# Side-chain changes in a minibinder against LsrG

The target was the autoinducer 2-degrading protein LsrG from Thalassoglobus.

Target sequence: MFIVTVNFKAKPDKIEEFREAILFQAKSSRDNEAGCQQFDVVISQDDPSRFFVYEIYDDAAAFEVHKNSPHSAITGERVPDLIEERDLQIWTKIDG

Starting binder sequence: SLPEKLVSNGYNQLKKAWAGSPSKERVLKKFKKEAERILKEEPDPKKAEELILEVYYKYNRQRRAARAAAAAAQ

Computed backbone of the complex, before any changes:
Amino acid sequence: MFIVTVNFKAKPDKIEEFREAILFQAKSSRDNEAGCQQFDVVISQDDPSRFFVYEIYDDAAAFEVHKNSPHSAITGERVPDLIEERDLQIWTKIDG
Amino acid sequence: SLPEKLVSNGYNQLKKAWAGSPSKERVLKKFKKEAERILKEEPDPKKAEELILEVYYKYNRQRRAARAAAAAAQ
């Protein structure tokens, strides 16, 4: 299993636009990528501009399909202007 | 433009998805024709993006369905 986490901090005046963009990405990936097992978007209870994204793919190749998908191209054009911070990390599941 | 990038990106993704299928060239030709018509006829870039994405999903779903049917027939 190929696990990706992303921490975002949206610009204060772009929170709703960012929320729309990231929810579009989550639904698109869940619905249209055979190799996307899970795509969760959560917000901080303390800071409404902070988002955490938890993604599970079958393998690295499935993540490449995700990155190159047309819906990811849409998100890649929209998101950079909406955020102040982005931190992407890749993990391997060691249990189960 | 983003609509033009989606046509190129969608084409390349379908090329990979339909690898090994006898229908690959037919599907790629149909996708390109439908997507390029949208580029020509839809002046609103956001609407063009949505329409092109729907065309991509149509052919991607057909590939997934064909593969599922082939697996079930084994």
């Amino acid at each position: 299993m190929f696990i990706v986490t992303v921490n975002f901090k949206a610009k204060p005046d772009k929170i709703e636009e960012f929320r729309e963009a990231i929810l579009f990405q989550a639904k698109s990936s869940r619905d249209n990528e055979a190799g996307c097992q899970q795509f969760d978007v959560v917000i901080s209870q303390d800071d409404p501009s902070r988002f955490f994204v938890y993604e599970i793919y079958d393998d690295a190749a499935a993540f490449e399909v995700h990155k190159n998908s047309p819906h990811s191209a849409i998100t890649g054009e929209r998101v950079p202007d909406l955020i102040e911070e982005r931190d992407l990390q890749i993990w391997t599941k060691i249990d189960g | 433009s983003l609509p033009e990038k989606l046509v190129s990106n969608g084409y390349n993704q379908l090329k990979k998805a339909w690898a090994g299928s006898p229908s690959k060239e037919r599907v790629l030709k149909k996708f390109k024709k439908e997507a390029e018509r949208i580029l020509k006829e839809e002046p609103d870039p956001k609407k063009a993006e949505e329409l092109i994405l729907e065309v991509y999903y149509k052919y991607n779903r057909q590939r997934r369905a064909a593969r599922a049917a082939a697996a079930a027939a084994q």

All structures, and all judgments of whether a change raised, lowered or preserved binding, were computed rather than measured.

## Candidate 1: L2H, K16Y, R64K

L2H, K16Y and R64K were predicted to disfavor complex formation. In the starting binder, L2 on helix 1 lay against target I74 and E77, K16 grazed target N68, and R64 on helix 3 rested on target A34. The candidate had no reliable pose, so the loss could not be traced to one change.

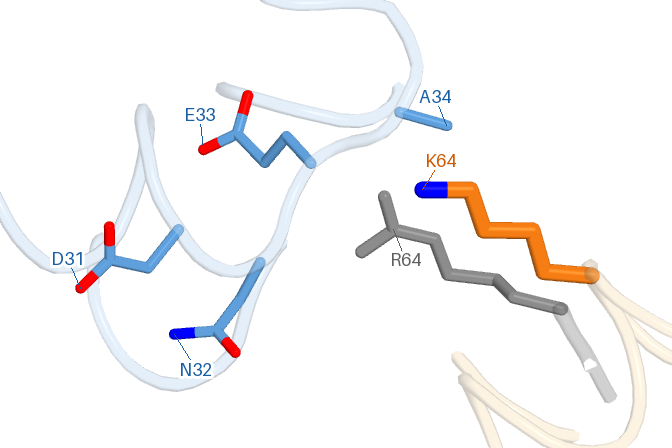
R64K beside target D31, N32, E33 and A34, with the old side chain gray, the new one orange and target residues blue. In every panel, a dashed line is a polar contact in that particular model; the discussion ignores those that don't recur across predictions.

## Candidate 2: K5Q, Y56I

With K5Q and Y56I, the binder was predicted to hold the target more loosely than the working design, still the starting sequence. The changes removed the charge that paired with target E77 and the ring that covered target P70. Either could have mattered, but no dependable structure emerged.

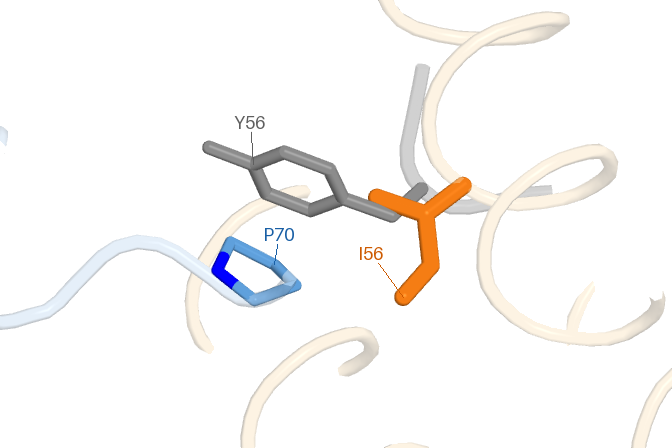
Y56I beside target P70.

## Candidate 3: L6F, L53Q, Y56F

L6F, L53Q and Y56F greatly weakened predicted binding. Binder L6, L53 and Y56 had converged on target P70, with both leucines reaching I74 and L53 also meeting F24. A polar glutamine plausibly suited this greasy patch poorly, although the candidate's placement was too uncertain to tell.

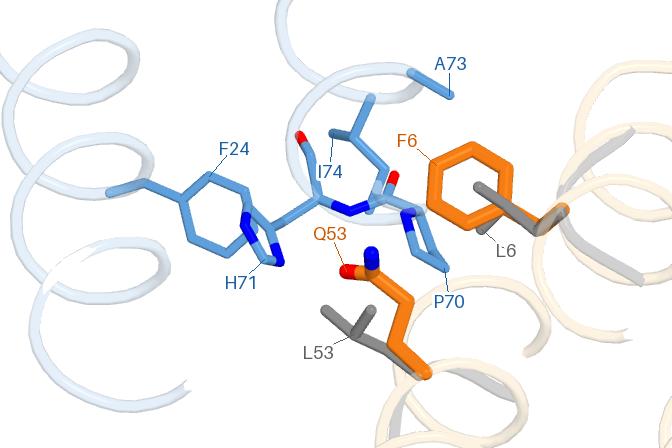
L53Q and L6F, overlaid on the earlier pose, near target F24, P70 and I74.

## Candidate 4: L6I, N9L

L6I and N9L were predicted to favor complex formation strongly. Binder I6 kept the contacts with target P70 and I74, while L9 settled against target N68 and P70, which asparagine had only brushed. Binder L2 also reached target A73, and Q13 gained a hydrogen bond to the target N68 backbone. Fuller nonpolar packing may have outweighed the loss of K5's salt bridge to target E77. This became the working design.

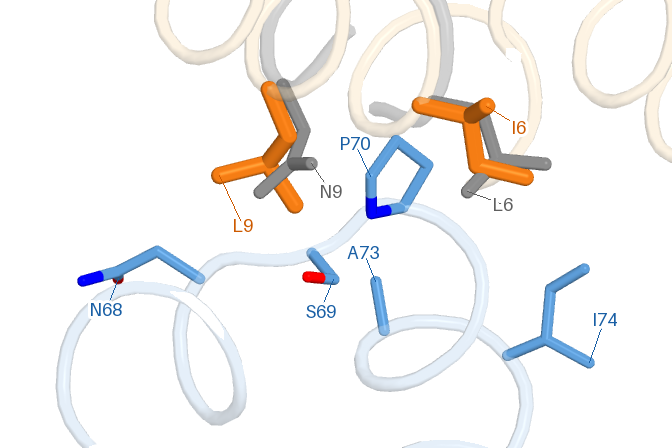
N9L and L6I near target N68, P70 and I74.

## Candidate 5: L9F, N60L

L9F and N60L gave a binder expected to be about as tight as the working design. Binder F9 spread onto target S69 and A73, but L60 gave up a hydrogen bond to the target N32 backbone and hardly reached that residue. The new contacts of binder L2 and Q13 also disappeared. Gains and losses may have cancelled, and neither change was kept.

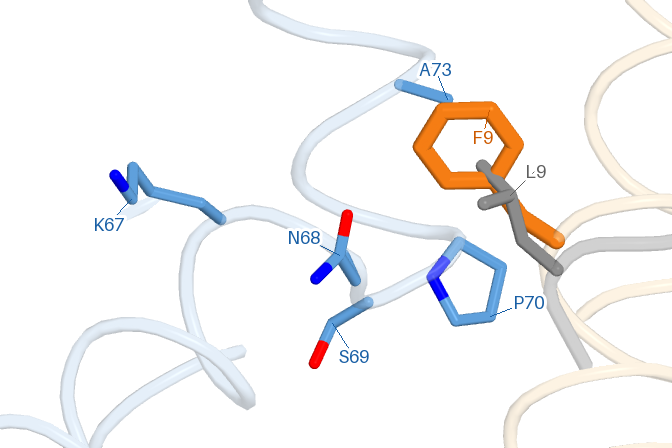
L9F near target N68, S69, P70 and A73.

## Candidate 6: E49V, Y56W

E49V and Y56W sharply weakened modelled binding. Both added contact: V49 met target I74, and W56 extended from target P70 to N32 and H71. However, binder I6 left target I74, L9 left P70, and Y57 switched its hydrogen bond from target H71 to S28. The bulky indole may have disturbed its neighbors' fit.

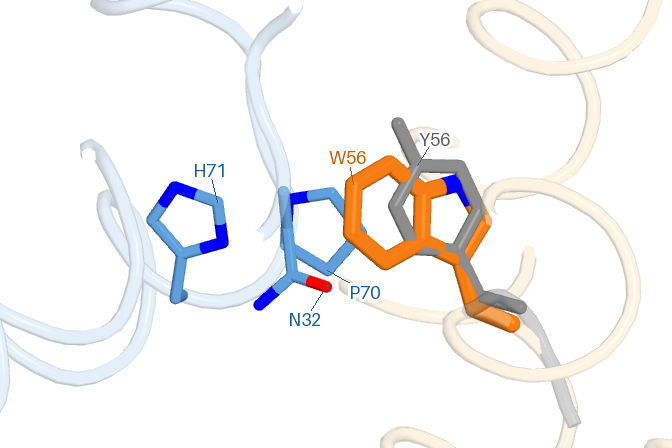
Y56W near target N32, P70 and H71.

## Candidate 7: L53D, Y57H

L53D and Y57H were predicted to disfavor complex formation heavily. Binder L53 had nestled among target F24, P70, H71 and I74, while Y57 lay on target N32 and hydrogen-bonded to H71. No credible pose was found, but burying aspartate's charge in a largely nonpolar site would probably be costly.

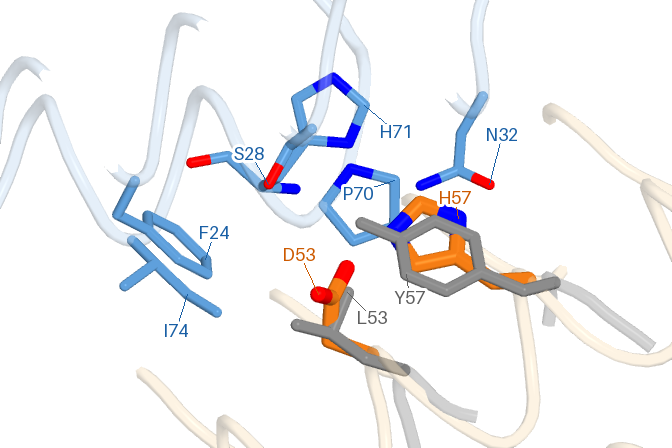
L53D and Y57H near target F24, N32, P70 and H71.

## Candidate 8: W18Y, R64M

The binder carrying W18Y and R64M was predicted to be tighter than the working design. Position 18 had no consistent target contact before or after. Flexible, uncharged M64 kept the contact with target loop residue A34 and added N32. Binder Y57 and R61 gained hydrogen bonds to target S28 and N32, respectively, although L2 left target I74. The contacts pointed toward R64M without isolating it, and both changes were carried forward.

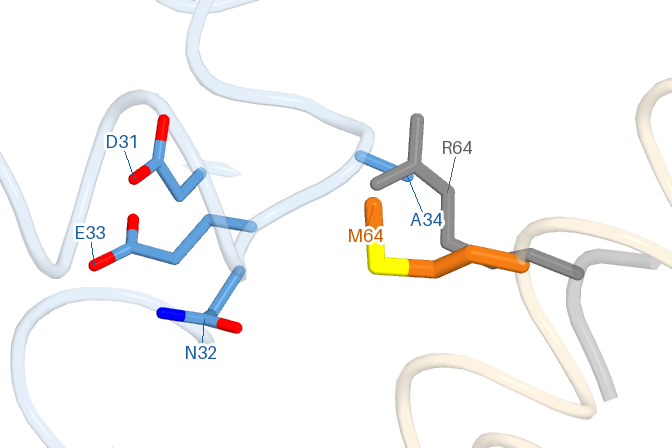
R64M near target N32, E33 and A34.

## Candidate 9: L9F, R61E

L9F and R61E greatly reduced predicted binding. Binder F9 again covered target N68, S69, P70 and A73, whereas E61 lost arginine's hydrogen bond to target N32. Binder Y57 and Q13 also lost their bonds to target S28 and N68. Since F9 had been tolerated in candidate 5, suspicion fell on the charge reversal, which brought an acid toward target D31 and E33.

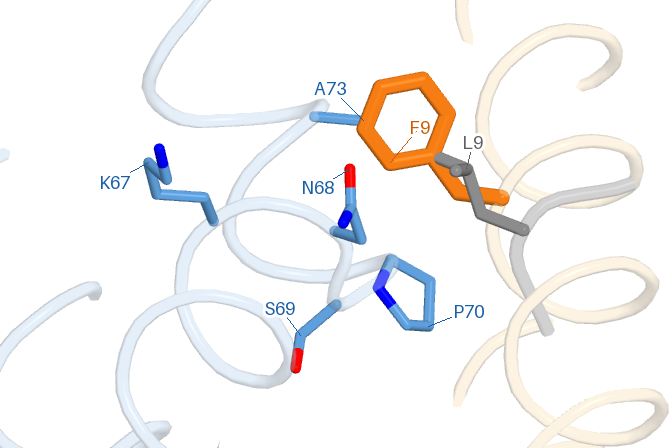
L9F beside target N68, S69, P70 and A73.

## Candidate 10: L2H, R61D

L2H and R61D were computed to disfavor complex formation strongly. Polar histidine replaced the leucine lying on target A73 and E77, and a short acid replaced the arginine bonded to target N32. The pose was unresolved. Both L2H and an acid at position 61 had appeared in earlier losses, so either could have contributed.

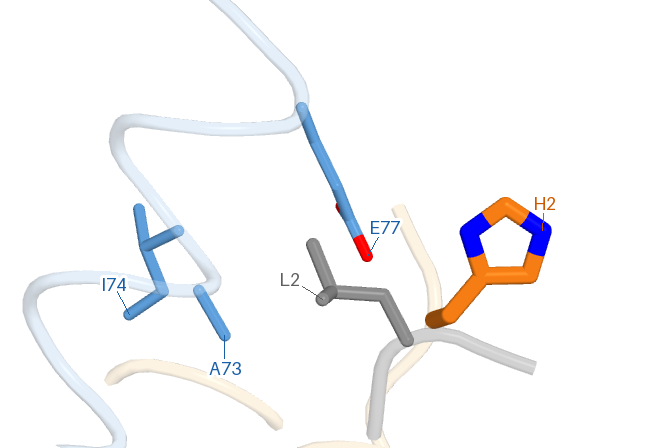
L2H near target A73, I74 and E77.

## Candidate 11: Y57F, M64W

Y57F and M64W yielded a binder predicted to be looser than the working design. Binder F57 stayed against target N32 and H71 but lacked the hydroxyl that had bonded to S28 and H71. The rigid W64 retained target A34 and lost N32, while binder L9 and Q13 stopped packing on target N68. The effects of the two changes could not be separated.

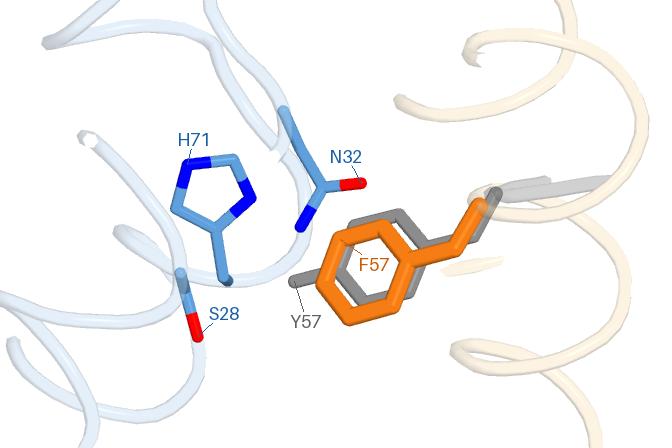
Y57F near target S28, N32 and H71.

## Candidate 12: G10I, Q13L

G10I and Q13L markedly weakened computed binding. Both new side chains met target P70, but leucine could not reproduce Q13's hydrogen bonds to the backbone of target V65 and N68. New salt bridges from binder E49 and E50 to target R78 did not compensate. The lost backbone bonds, or crowding where glycine had been, may have been responsible.

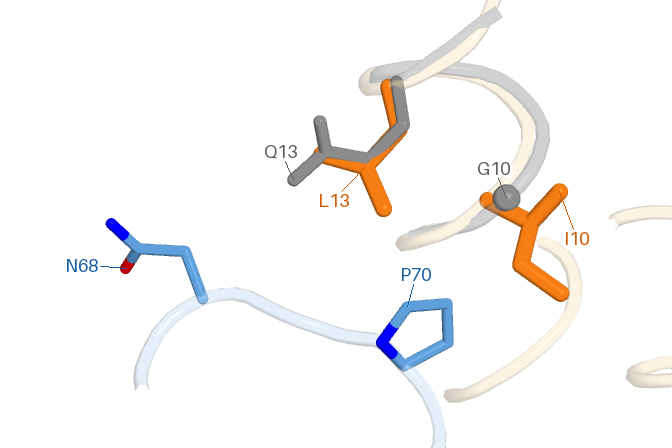
Q13L and G10I near target N68 and P70, with the old binder overlaid on the new pose.

## Candidate 13: L9T, G10I, Q13I

L9T, G10I and Q13I were predicted to make complex formation far less favorable. Threonine offered less nonpolar surface to target N68 and P70, position 10 again gained bulk, and position 13 again lost its amide. Without a trustworthy pose, these remained possible explanations only.

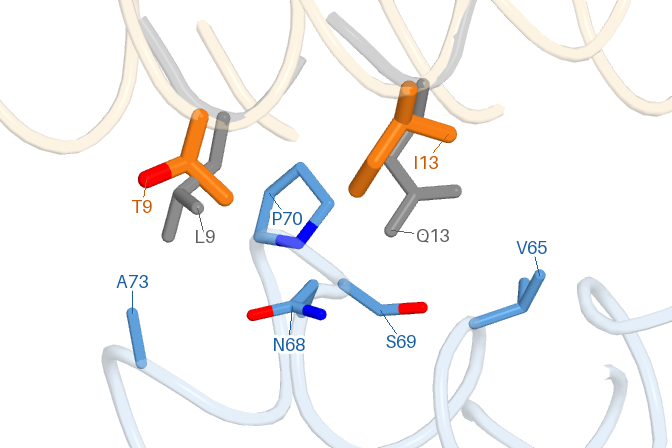
Q13I and L9T, overlaid on the earlier pose, near target V65, N68 and P70.

## Candidate 14: K5V, L9N, L53F

With K5V, L9N and L53F, the binder was expected to be far looser than the working design. Binder K5 had only skimmed target A73. L9N reversed part of candidate 4, and phenylalanine may have been too large for leucine's place among target F24, P70 and H71. The modelling did not settle on an arrangement.

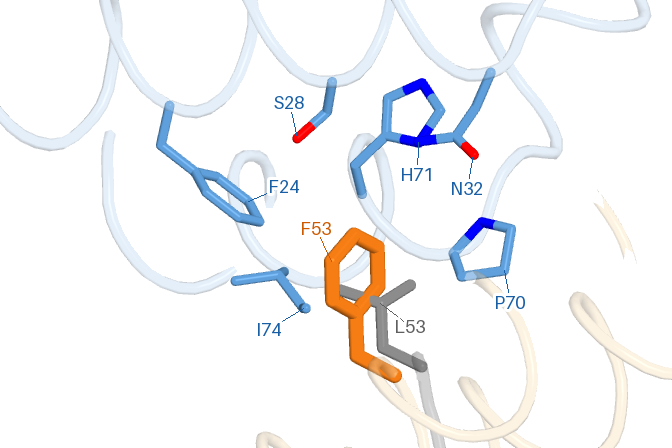
L53F near target F24, P70, H71 and I74.

## Candidate 15: R26K, Y57F, N60I

R26K, Y57F and N60I strengthened predicted binding. Position 26, on helix 2, made no lasting target contact with either residue. Binder F57 kept its ring against target N32 and H71, and I60 traded a backbone hydrogen bond for packing on N32. Binder I6 regained target P70, while L9 left N68. Y57F had also been in candidate 11, so its hydroxyl appeared dispensable in suitable company, though no single change could be credited. All three entered the working design.

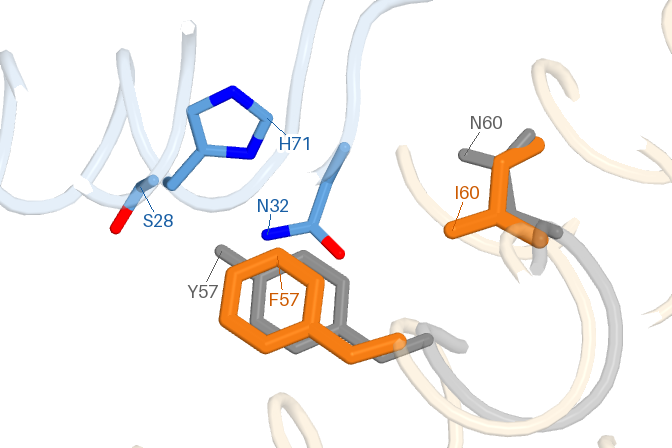
Y57F and N60I near target S28, N32 and H71.

## Candidate 16: G10E, Q13R, K46H

G10E, Q13R and K46H were predicted to disfavor complex formation severely. K46H might have eased repulsion from target R78, but the other changes placed a charge beside target P70 and replaced the glutamine bonded to the target backbone. No convincing pose was available to distinguish these effects.

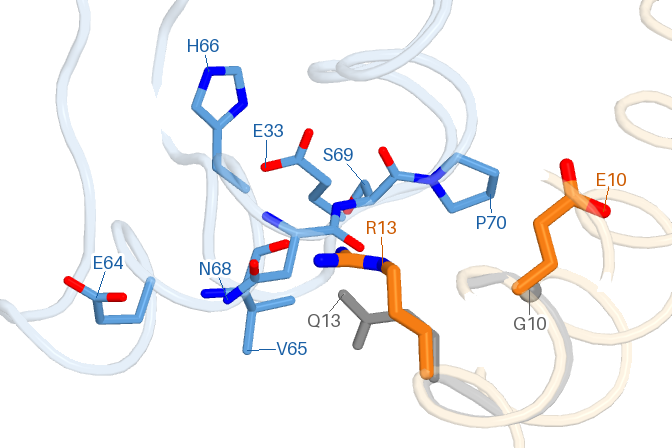
Q13R and G10E, overlaid on the earlier pose, near target V65, N68 and P70.

## Candidate 17: L2I, Q13E, L53M

L2I, Q13E and L53M produced a binder predicted to be much looser than the working design. Binder I2 kept target E77 but lost A73, and M53 exchanged target F24 for I74. E13 touched target N68 without the former backbone bonds. Glutamate resembles glutamine in shape but cannot donate hydrogen bonds when charged, which may explain part of the loss.

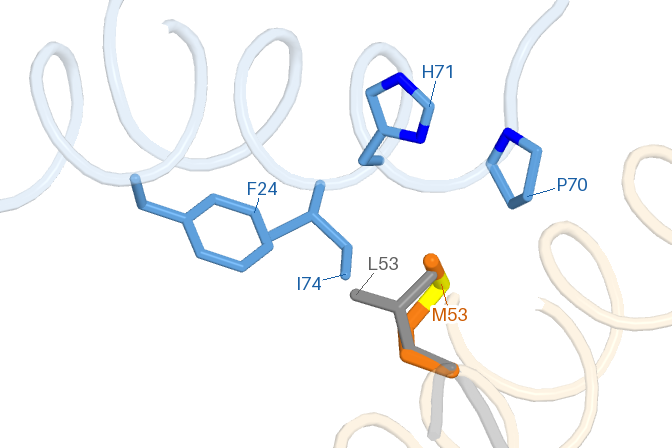
L53M near target F24, P70, H71 and I74.

## Candidate 18: I6M, E49Q

I6M and E49Q greatly weakened modelled binding. Binder M6 kept target I74 but moved from P70 to F24, and neutral Q49 lost the salt bridge to target R78. The binder shifted, parting L2 from target A73 and E77 and breaking Q13's bond to target V65. A restored salt bridge from K5 to target E77 evidently did not offset this.

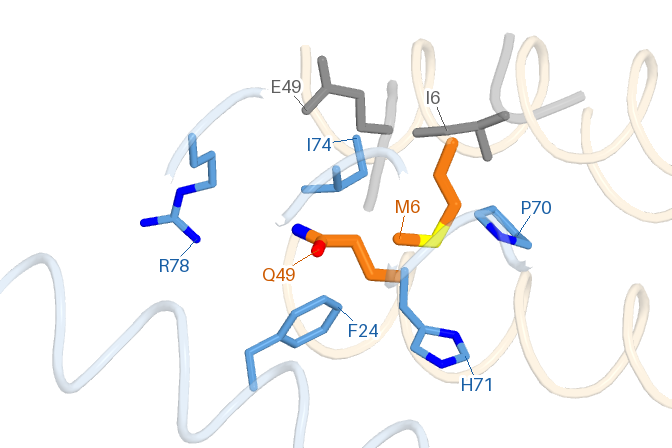
I6M and E49Q near target F24, P70, I74 and R78.

## Candidate 19: F57S, R61M

F57S and R61M were predicted to disfavor complex formation strongly. Serine removed the ring covering target N32 and H71, and methionine replaced the arginine lying along N32. Lost packing was a plausible cause, although the pose could not be established.

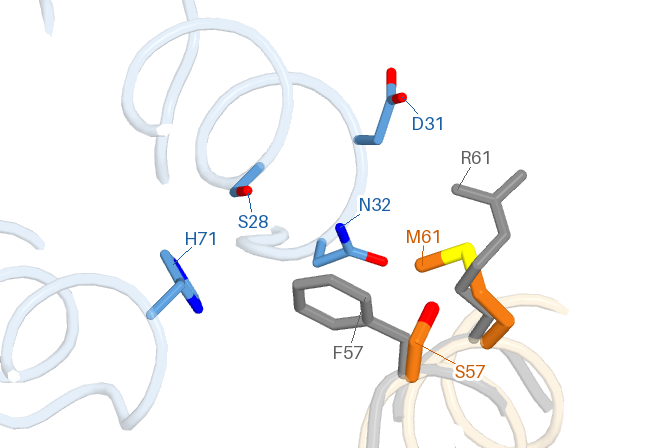
F57S and R61M, overlaid on the earlier pose, near target N32 and H71.

## The final design and the target's preferences

Candidate 15 was the best design overall, carrying L6I, N9L, W18Y, R26K, Y57F, N60I and R64M. It was predicted to bind far better than the starting sequence, with a confidently modelled interface.

Final binder sequence: SLPEKIVSLGYNQLKKAYAGSPSKEKVLKKFKKEAERILKEEPDPKKAEELILEVYFKYIRQRMAARAAAAAAQ

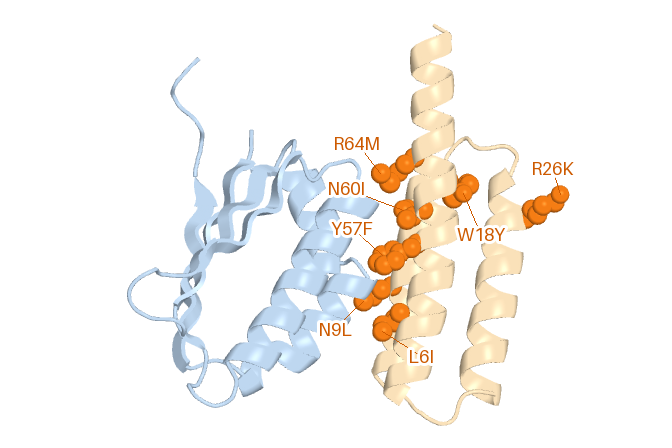
The final complex, with the target pale blue, the binder pale orange and side chains that differ from the start as orange spheres.

The predictions favored medium-sized aliphatic residues around target P70: binder I6, L9 and L53, which between them also reached target F24, H71 and I74. Binder Y56 added a ring against P70, and L2 covered target A73 and E77. Around target N32, they favored an aromatic ring at binder position 57, isoleucine at 60, arginine at 61 and methionine at 64. The polar contacts worth keeping were those of binder Q13 with the backbone of target V65 and N68, and possibly E49 with target R78.

Because changes always came in groups, the warnings were inferences. The predictions argued against replacing Q13 or L53, enlarging G10, and placing polar residues at binder position 9, acids at 61 or tryptophan at 56 or 64. Added contact appeared to help only when the surrounding fit was largely preserved.